A small helical binder on a bacterial tetratricopeptide repeat protein

The surface covered by the binder lay across several helices of the target, a bacterial tetratricopeptide repeat protein. It combined aromatic and aliphatic side chains with a number of positively charged lysines and arginines. The binder, a miniprotein of 72 residues, met it with its first two helices and the loop between them. All structures and outcomes described here were predicted by computer, and none was tested in the laboratory.

The target sequence was: MSTETHTNASEEPVQASVSLGVADLLKEGDGLAREKKWSEALERYRAAVAFEPANAHIHFLIGSCHFKLNEGPQAREALFRAVSLDPANEKIRTWIYRITGMYPGGQVPEA

The starting binder sequence was: SDELYQKILHFALDAFFDLGFENEDSDKMFKLFNKVMDAIPEGASEEEIEKLFEELKEFVEKAKEEMEKAAQ

Structure prediction before any mutation:
């Protein structure tokens, strides 16, 4: 029954997931993350990024969830994707530097 | 040390999710977090770093209390 691998989503969640916009998915994910339900938040953020694959903020949220789940390689991959999509975002760059121990540009950026 | 660095990092990231990424309190928390983290390579004493970390924790606690009051 591999077609049911959306964690046995045979109940009504399919309709809700399909009809939700990116903003609603992010709001749901943020709420779940505040409850420290990182895996569930990650599911919402992944659904959101499928609609906006170039949205750096969503990739940052995905990487942050992986980091909280102690999934280092997946966290780094998502965080570096976020900085590559929005290299001017000082907040994202600084968070990634703190999490990974390296600045994505290789040098401390000028203010 | 590395343990203190990781402790502060995890605390700040938890707080960032609690406060929300795009608001004034989150931005202020982020500035305090960076002040604490920058003190480490600058050679600040463990006492000084712990003082700064306490300031960060107090800010976050107050910000979360304000959020809960607004929700009542």
């Amino acid at each position: 029954m591999s077609t049911e691998t959306h964690t046995n989503a045979s109940e009504e969640p399919v309709q809700a997931s399909v009809s939700l916009g990116v903003a609603d998915l992010l709001k749901e994910g943020d709420g779940l993350a505040r409850e420290k339900k990182w895996s569930e938040a990650l599911e919402r953020y992944r659904a959101a990024v499928a609609f906006e694959p170039a949205n750096a903020h969503i990739h940052f949220l995905i990487g942050s969830c992986h980091f909280k789940l102690n999934e280092g390689p997946q966290a780094r991959e998502a965080l570096f994707r976020a900085v590559s999509l929005d290299p001017a975002n000082e907040k994202i760059r600084t968070w990634i530097y703190r999490i990974t121990g390296m600045y994505p540009g290789g040098q401390v950026p000028e203010a | 040390s590395d343990e203190l660095y990781q402790k502060i990092l995890h605390f700040a990231l938890d707080a960032f999710f609690d406060l929300g990424f795009e608001n004034e309190d989150s931005d202020k928390m982020f500035k305090l977090f960076n002040k604490v983290m920058d003190a480490i390579p600058e050679g600040a004493s463990e006492e000084e770093i712990e003082k700064l970390f306490e300031e960060l924790k107090e800010f976050v606690e107050k910000a979360k209390e304000e959020m809960e009051k607004a929700a009542q």

Each trial altered the parent sequence, meaning the best design up to that point, and was compared with it.

Trial 1 put phenylalanine in place of Leu9 and methionine in place of Phe17, both in the binder's first helix. Computed binding went down. Leu9 had rested against the target's Phe67, Trp95, Arg98 and Ile99, while Phe17 had lain among its Ala33, Trp38, Leu61 and Ser64. The variant could not be placed reliably on the target. A ring may have been too bulky at the first site, or a flexible chain a poor substitute for a ring at the second, but the effects could not be separated.

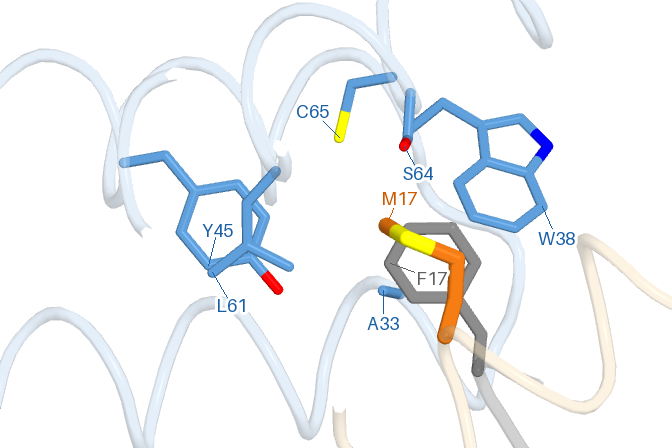
Methionine in place of Phe17 near the target's Trp38, Leu61 and Ser64, with the old side chain gray, the new one orange and target residues blue, as in all the close-ups. These views use one predicted model apiece and draw its polar contacts as dashes; the text counts only contacts that most of the models share.

Trial 2 introduced asparagine in place of Asp18 and glycine in place of Asp38. The pair was expected to hurt. Asp18, in the first helix, had only grazed the target's Arg34, but Asp38, in the second, had formed a salt bridge with its Arg98. No dependable arrangement of the complex emerged. Removing negative charges beside a basic surface could account for this, as could glycine's tendency to loosen a helix.

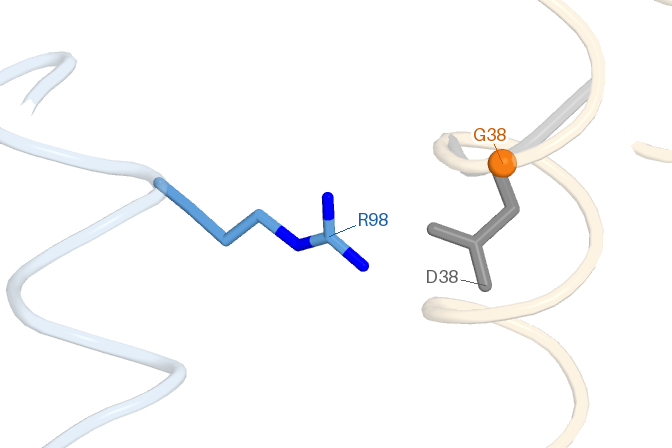
Glycine in place of Asp38 beside the target's Arg98, with the variant laid over the parent's pose.

Trial 3 combined phenylalanine in place of Leu9 with alanine in place of Asn34, and the result was inferior by the score. Alanine could not supply the hydrogen bond that Asn34, in the second helix, had made to the target's Arg98, and the binder's position became uncertain. Phe9 had now appeared in two weaker variants, which suggested crowding near the target's Phe67 and Trp95, though it was never tested alone. The starting design remained the parent sequence.

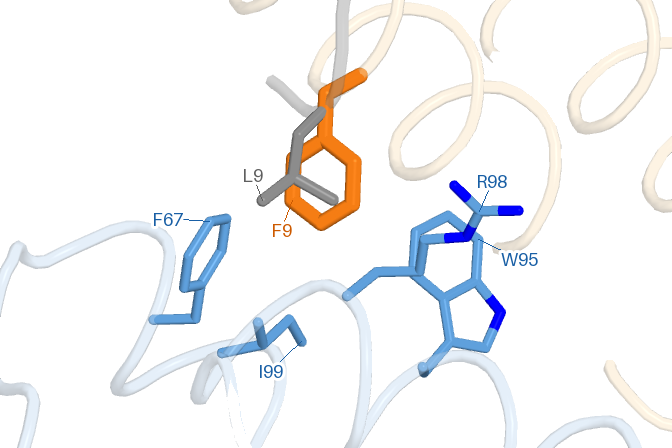
Phenylalanine in place of Leu9 among the target's Phe67, Trp95, Arg98 and Ile99.

In trial 4, tryptophan in place of Phe17 was predicted to be helpful. The larger ring kept the contacts with the target's Ala33, Trp38, Leu61 and Ser64 and extended to Asp30, Cys65 and Lys68. The residue also formed a hydrogen bond with the target's Tyr45 and a backbone hydrogen bond with Arg34. Tryptophan offers both a broad face and a ring NH, which plausibly suited a hydrophobic pocket with polar groups at its edge. This variant became the parent sequence.

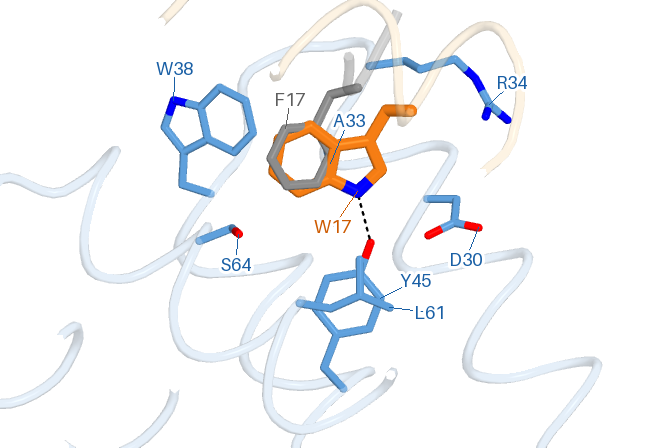
Tryptophan in place of Phe17 with the target's Asp30, Ala33, Arg34, Trp38, Tyr45, Leu61 and Ser64.

Trial 5 placed isoleucine in place of Phe21, in the loop after the binder's first helix, and computed binding went down sharply. Phe21 had covered the target's His57, Phe60 and Leu61 and made a backbone hydrogen bond with Lys91. With isoleucine there was no trustworthy model of the complex. Since both residues are hydrophobic, the site probably depended on the reach and flat shape of the ring.

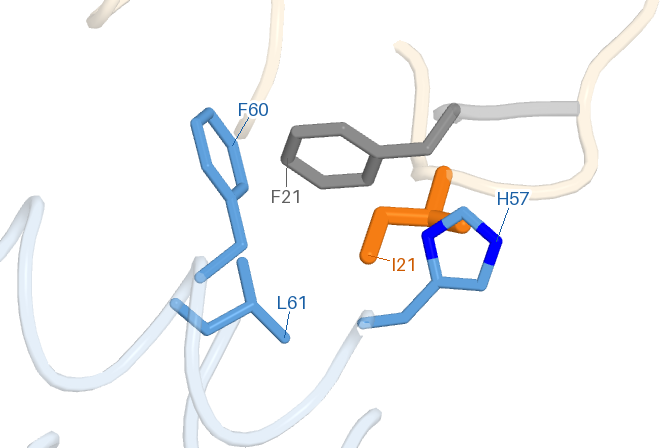
Isoleucine in place of Phe21 next to the target's His57, Phe60 and Leu61.

Lysine in place of Phe30, in trial 6, was expected to give a much weaker binder. From the second helix, Phe30 had pressed against the target's Lys91, Thr94 and Trp95. Lysine removed that ring and brought a positive charge toward an already basic patch. Either effect might explain why the variant found no well-defined position.

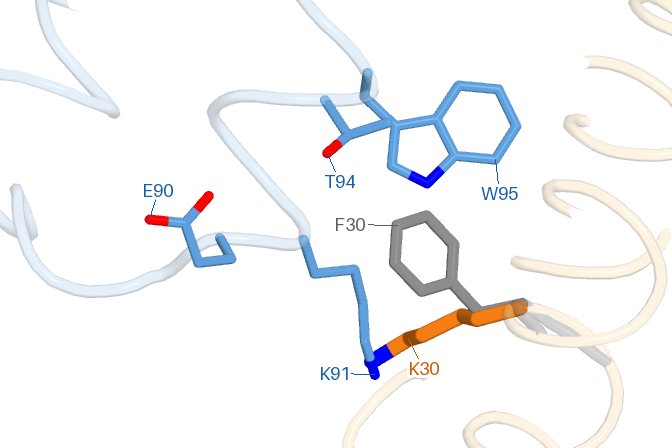
Lysine in place of Phe30, overlaid on the parent's pose, near the target's Glu90, Lys91, Thr94 and Trp95.

Trial 7 brought glutamate in place of Phe16 and glutamine in place of Asn34. Together they were expected to help. Phe16, in the first helix, had simply leaned on the target's Lys91 and Trp95. Glu16 still lay against Trp95, but also hydrogen-bonded to it and formed a salt bridge with Lys91. Gln34 preserved the hydrogen bond to the target's Arg98. Elsewhere, Lys91 gained a hydrogen bond from the binder's Ser26 and lost its backbone bond with Phe21. Charge pairing offered a reasonable explanation, although neither change was isolated. Both were carried forward.

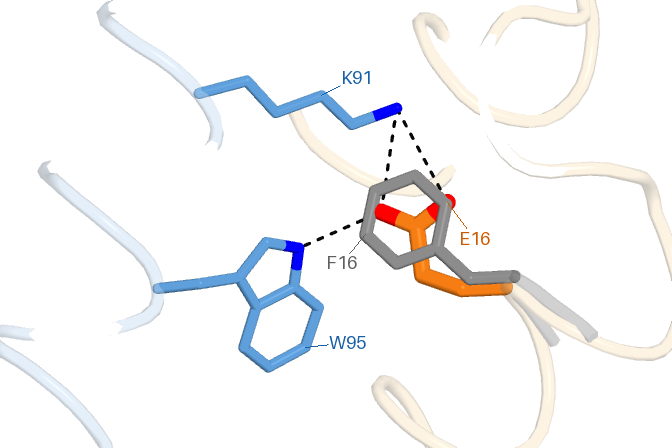
Glutamate in place of Phe16 beside the target's Lys91 and Trp95.

In trial 8, arginine in place of Ala12 was predicted to be very harmful. The methyl group of Ala12, in the first helix, had sat directly against the target's Trp95. The variant had no credible bound position, perhaps because a long, positively charged side chain could not be accommodated so close to that ring.

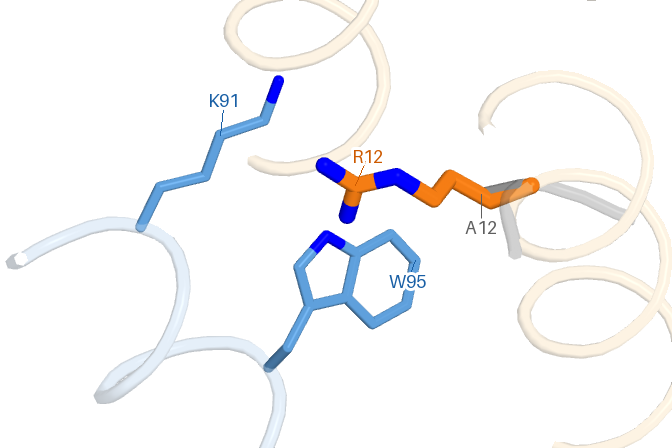
Arginine in place of Ala12 near the target's Lys91 and Trp95, with the variant superimposed on the parent's pose.

Trial 9 tested phenylalanine in place of Leu13, which was far inferior by the score. Leu13, also in the first helix, had fitted between the target's Phe67, Lys68 and Trp95. The change preserved hydrophobic character, yet the complex could no longer be modelled with confidence. The space apparently suited a branched leucine better than a larger, rigid ring.

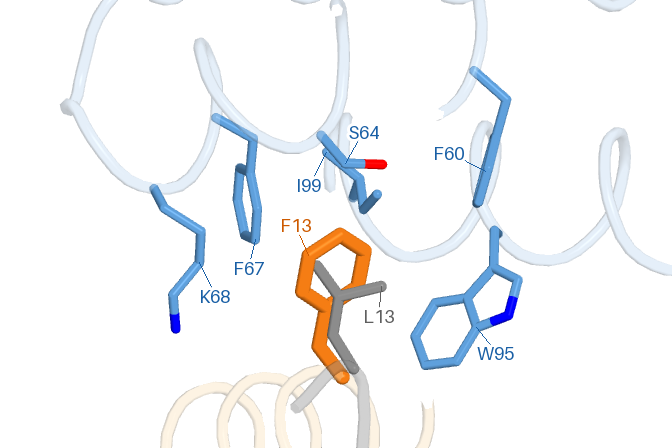
Phenylalanine in place of Leu13 among the target's Phe60, Ser64, Phe67, Lys68, Trp95 and Ile99.

Trial 10 restored phenylalanine in place of Trp17, and computed binding stayed about the same. The hydrogen bonds with the target's Arg34 and Tyr45 disappeared, as did the contact with Asp30. However, Phe17 packed against Tyr45 as well as Ala33, Trp38, Leu61 and Ser64, and the binder's Leu13 gained a contact with Ser64. The advantage of tryptophan in trial 4 thus seemed to depend on the surrounding sequence, and here either ring served. The parent sequence kept Trp17.

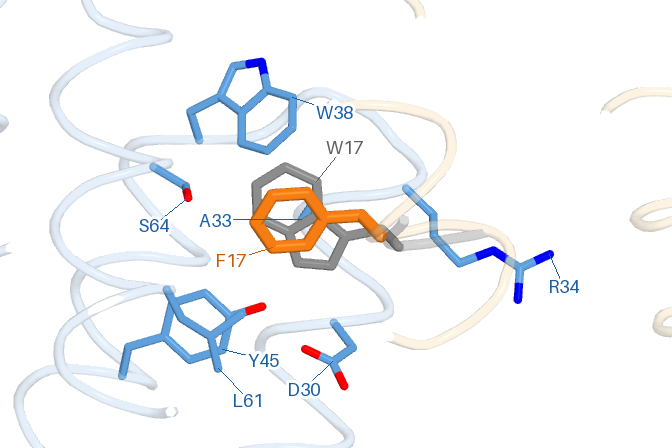
Phenylalanine in place of Trp17 with the target's Asp30, Ala33, Arg34, Trp38, Tyr45, Leu61 and Ser64.

With glutamate in place of Pro41, trial 11 was expected to yield a stronger binder. The proline, at the far end of the second helix, had made no consistent contact with the target. Glu41 reached a hydrogen bond with the target's Tyr97 and a salt bridge with Arg98. The gain probably came from extending the interface with a complementary charge, though freeing the backbone from proline may also have mattered. The change entered the parent sequence.

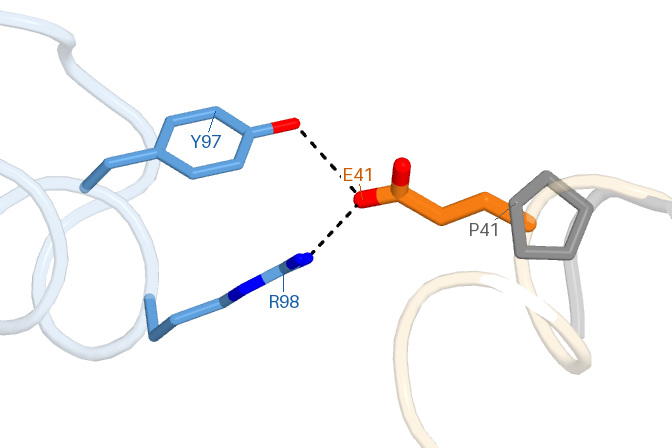
Glutamate in place of Pro41 beside the target's Tyr97 and Arg98.

Trial 12 paired glutamine in place of Ala12 with aspartate in place of Leu13. Computed binding fell a long way. Both original residues had touched the target's Trp95, and Leu13 had also met Ser64, Phe67 and Lys68. No convincing complex was obtained. Burying aspartate, which prefers water, in a largely nonpolar site was a likely cost, even with Lys68 nearby. The extra bulk at position 12 could equally have contributed.

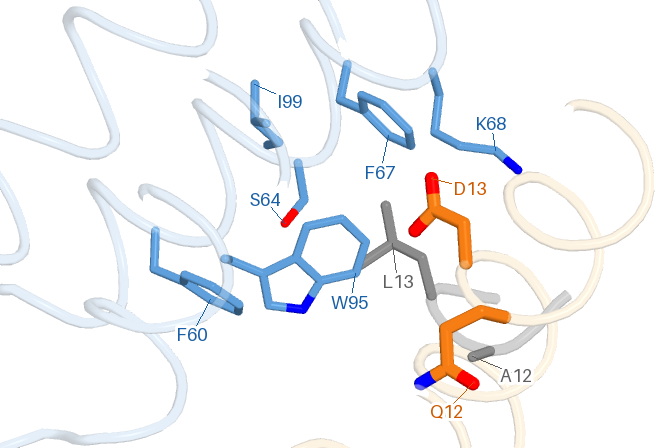
Aspartate in place of Leu13 and glutamine in place of Ala12, near the target's Phe60, Ser64, Phe67, Lys68, Trp95 and Ile99.

Tyrosine in place of Phe59, in trial 13, was predicted to be harmless but to bring no gain. This position lay in the binder's third helix, and neither side chain made lasting contact with the target, so the added hydroxyl presumably had no bearing on recognition. The change was not kept.

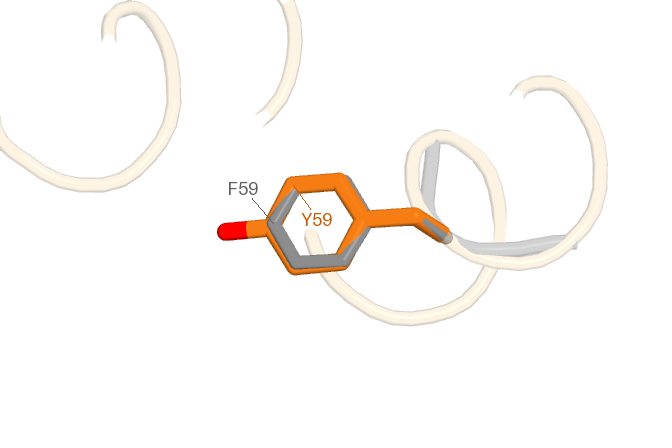
Tyrosine in place of Phe59, with no target residue near enough to be drawn.

Trial 14 put tryptophan in place of Phe30, a change expected to hurt greatly. The packing of Phe30 against the target's Lys91, Thr94 and Trp95 gave way to an uncertain placement of the whole binder. Taken with the lysine result, this suggested a site closely matched to phenylalanine in both size and chemistry.

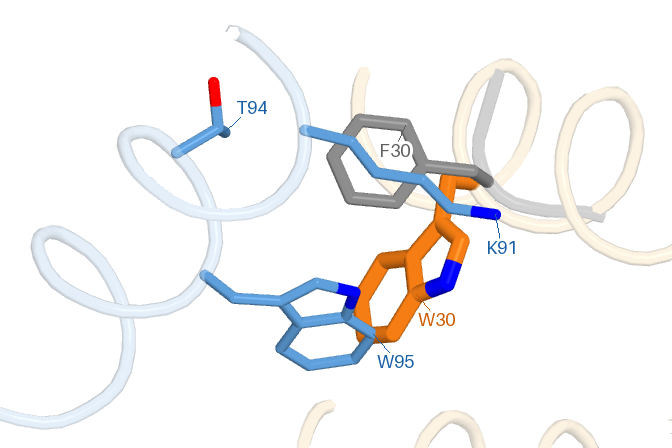
Tryptophan in place of Phe30 by the target's Lys91, Thr94 and Trp95, with the variant laid over the parent's pose.

In trial 15, glycine in place of Ala12 was roughly level with the parent sequence by the score. Without the methyl group, the residue only brushed the target's Trp95, while the binder's Leu13 picked up a contact with the target's Phe60. Smallness therefore seemed to matter more at position 12 than the methyl contact itself. Alanine was retained.

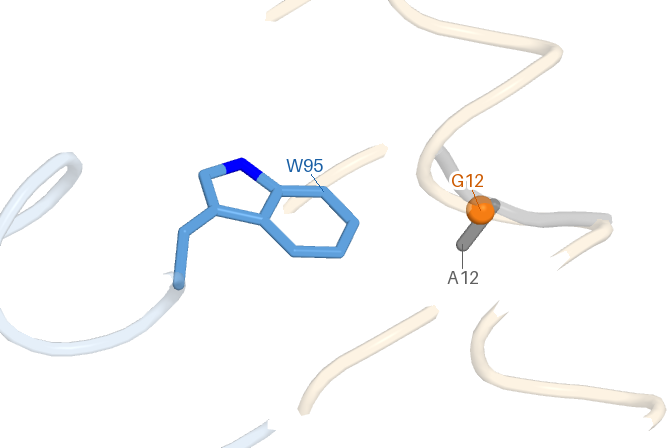
Glycine in place of Ala12 opposite the target's Trp95.

Trial 16 exchanged neighbors, with tryptophan in place of Glu16 and glutamate in place of Trp17. The variant was expected to be a far weaker binder. Glu16 had engaged the target's Lys91 and Trp95, and Trp17 had filled the pocket around its Ala33, Trp38 and Leu61. After the swap, no reliable binding mode was found. It probably both forfeited a salt bridge and aimed a carboxylate at a hydrophobic pocket bordered by the target's acidic Asp30, though the share of each was unknown.

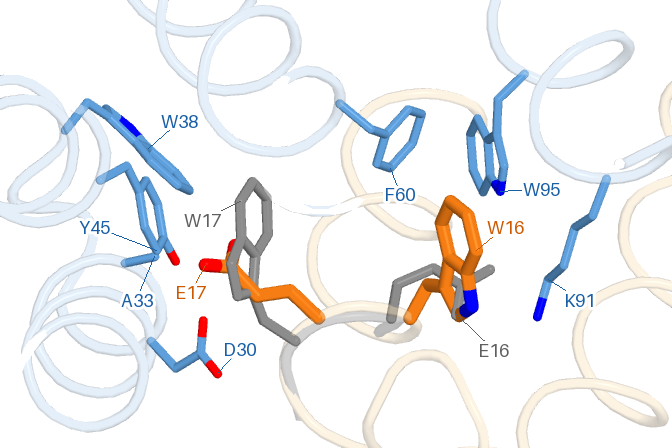
Tryptophan in place of Glu16 and glutamate in place of Trp17, overlaid on the parent's pose, with the target's Asp30, Ala33, Trp38, Tyr45, Phe60, Lys91 and Trp95.

Phenylalanine in place of Ala12, in trial 17, was predicted to be strongly harmful. Phe12 did pack against the target's Trp95, but the binder's Glu16 lost its hydrogen bond and packing with that ring, and Phe30 lost contact with it too. Trp17 gained contacts with the target's Cys65 and Lys68, and Phe21 recovered its backbone hydrogen bond with Lys91, evidently without compensating. The bulky newcomer appeared to wedge its neighbors away from Trp95, in keeping with the results for other large residues there.

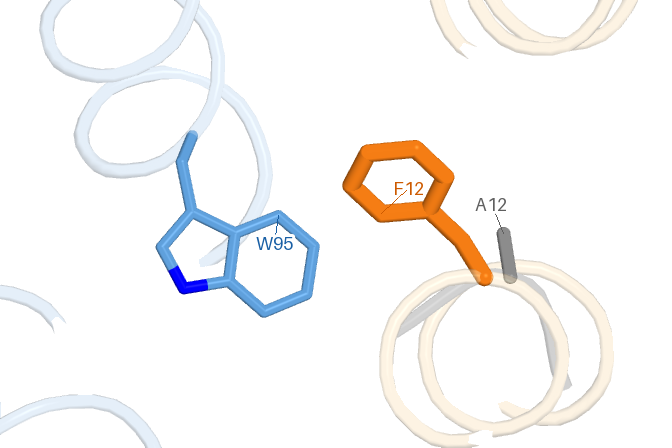
Phenylalanine in place of Ala12 against the target's Trp95.

The best design overall was the one from trial 11. It carried Glu16, Trp17, Gln34 and Glu41, had a confidently modelled interface, and was expected to be a much stronger binder than the starting design.

Its sequence was: SDELYQKILHFALDAEWDLGFENEDSDKMFKLFQKVMDAIEEGASEEEIEKLFEELKEFVEKAKEEMEKAAQ

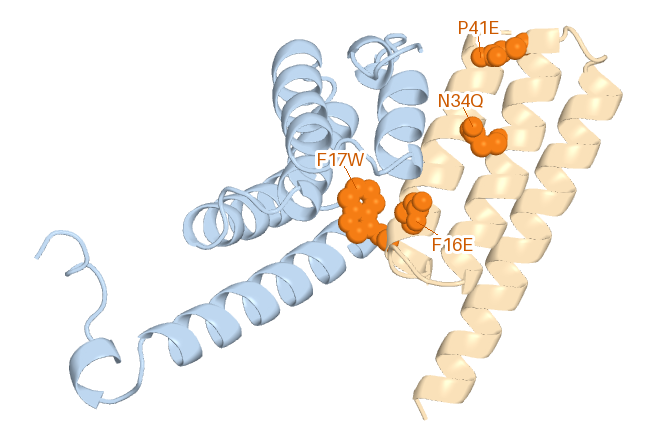
The whole final complex, with the target pale blue, the binder pale orange and the side chains that differ from the start as orange spheres.

The predictions favored a closely fitted hydrophobic center around the target's Phe67 and Trp95, supplied by the binder's Leu9, Leu13, Phe30 and Phe33, with only alanine or glycine at position 12. They favored tryptophan or phenylalanine at binder position 17, in the pocket by the target's Trp38, and phenylalanine at position 21, over its His57, Phe60 and Leu61. Around this center, the preferred design answered the target's positive charges with acids: Asp14 for Lys36 and Lys68, Glu16 and Asp27 for Lys91, and Asp38 and Glu41 for Arg98, which also hydrogen-bonded to the binder's amide at position 34. The predictions argued against extra bulk at binder positions 12, 13 and 30, against charges at the hydrophobic anchors and against giving up the ring at position 21. Less firmly, because these changes came only in pairs, they also disfavored enlarging Leu9 or removing the partners of the target's Arg98.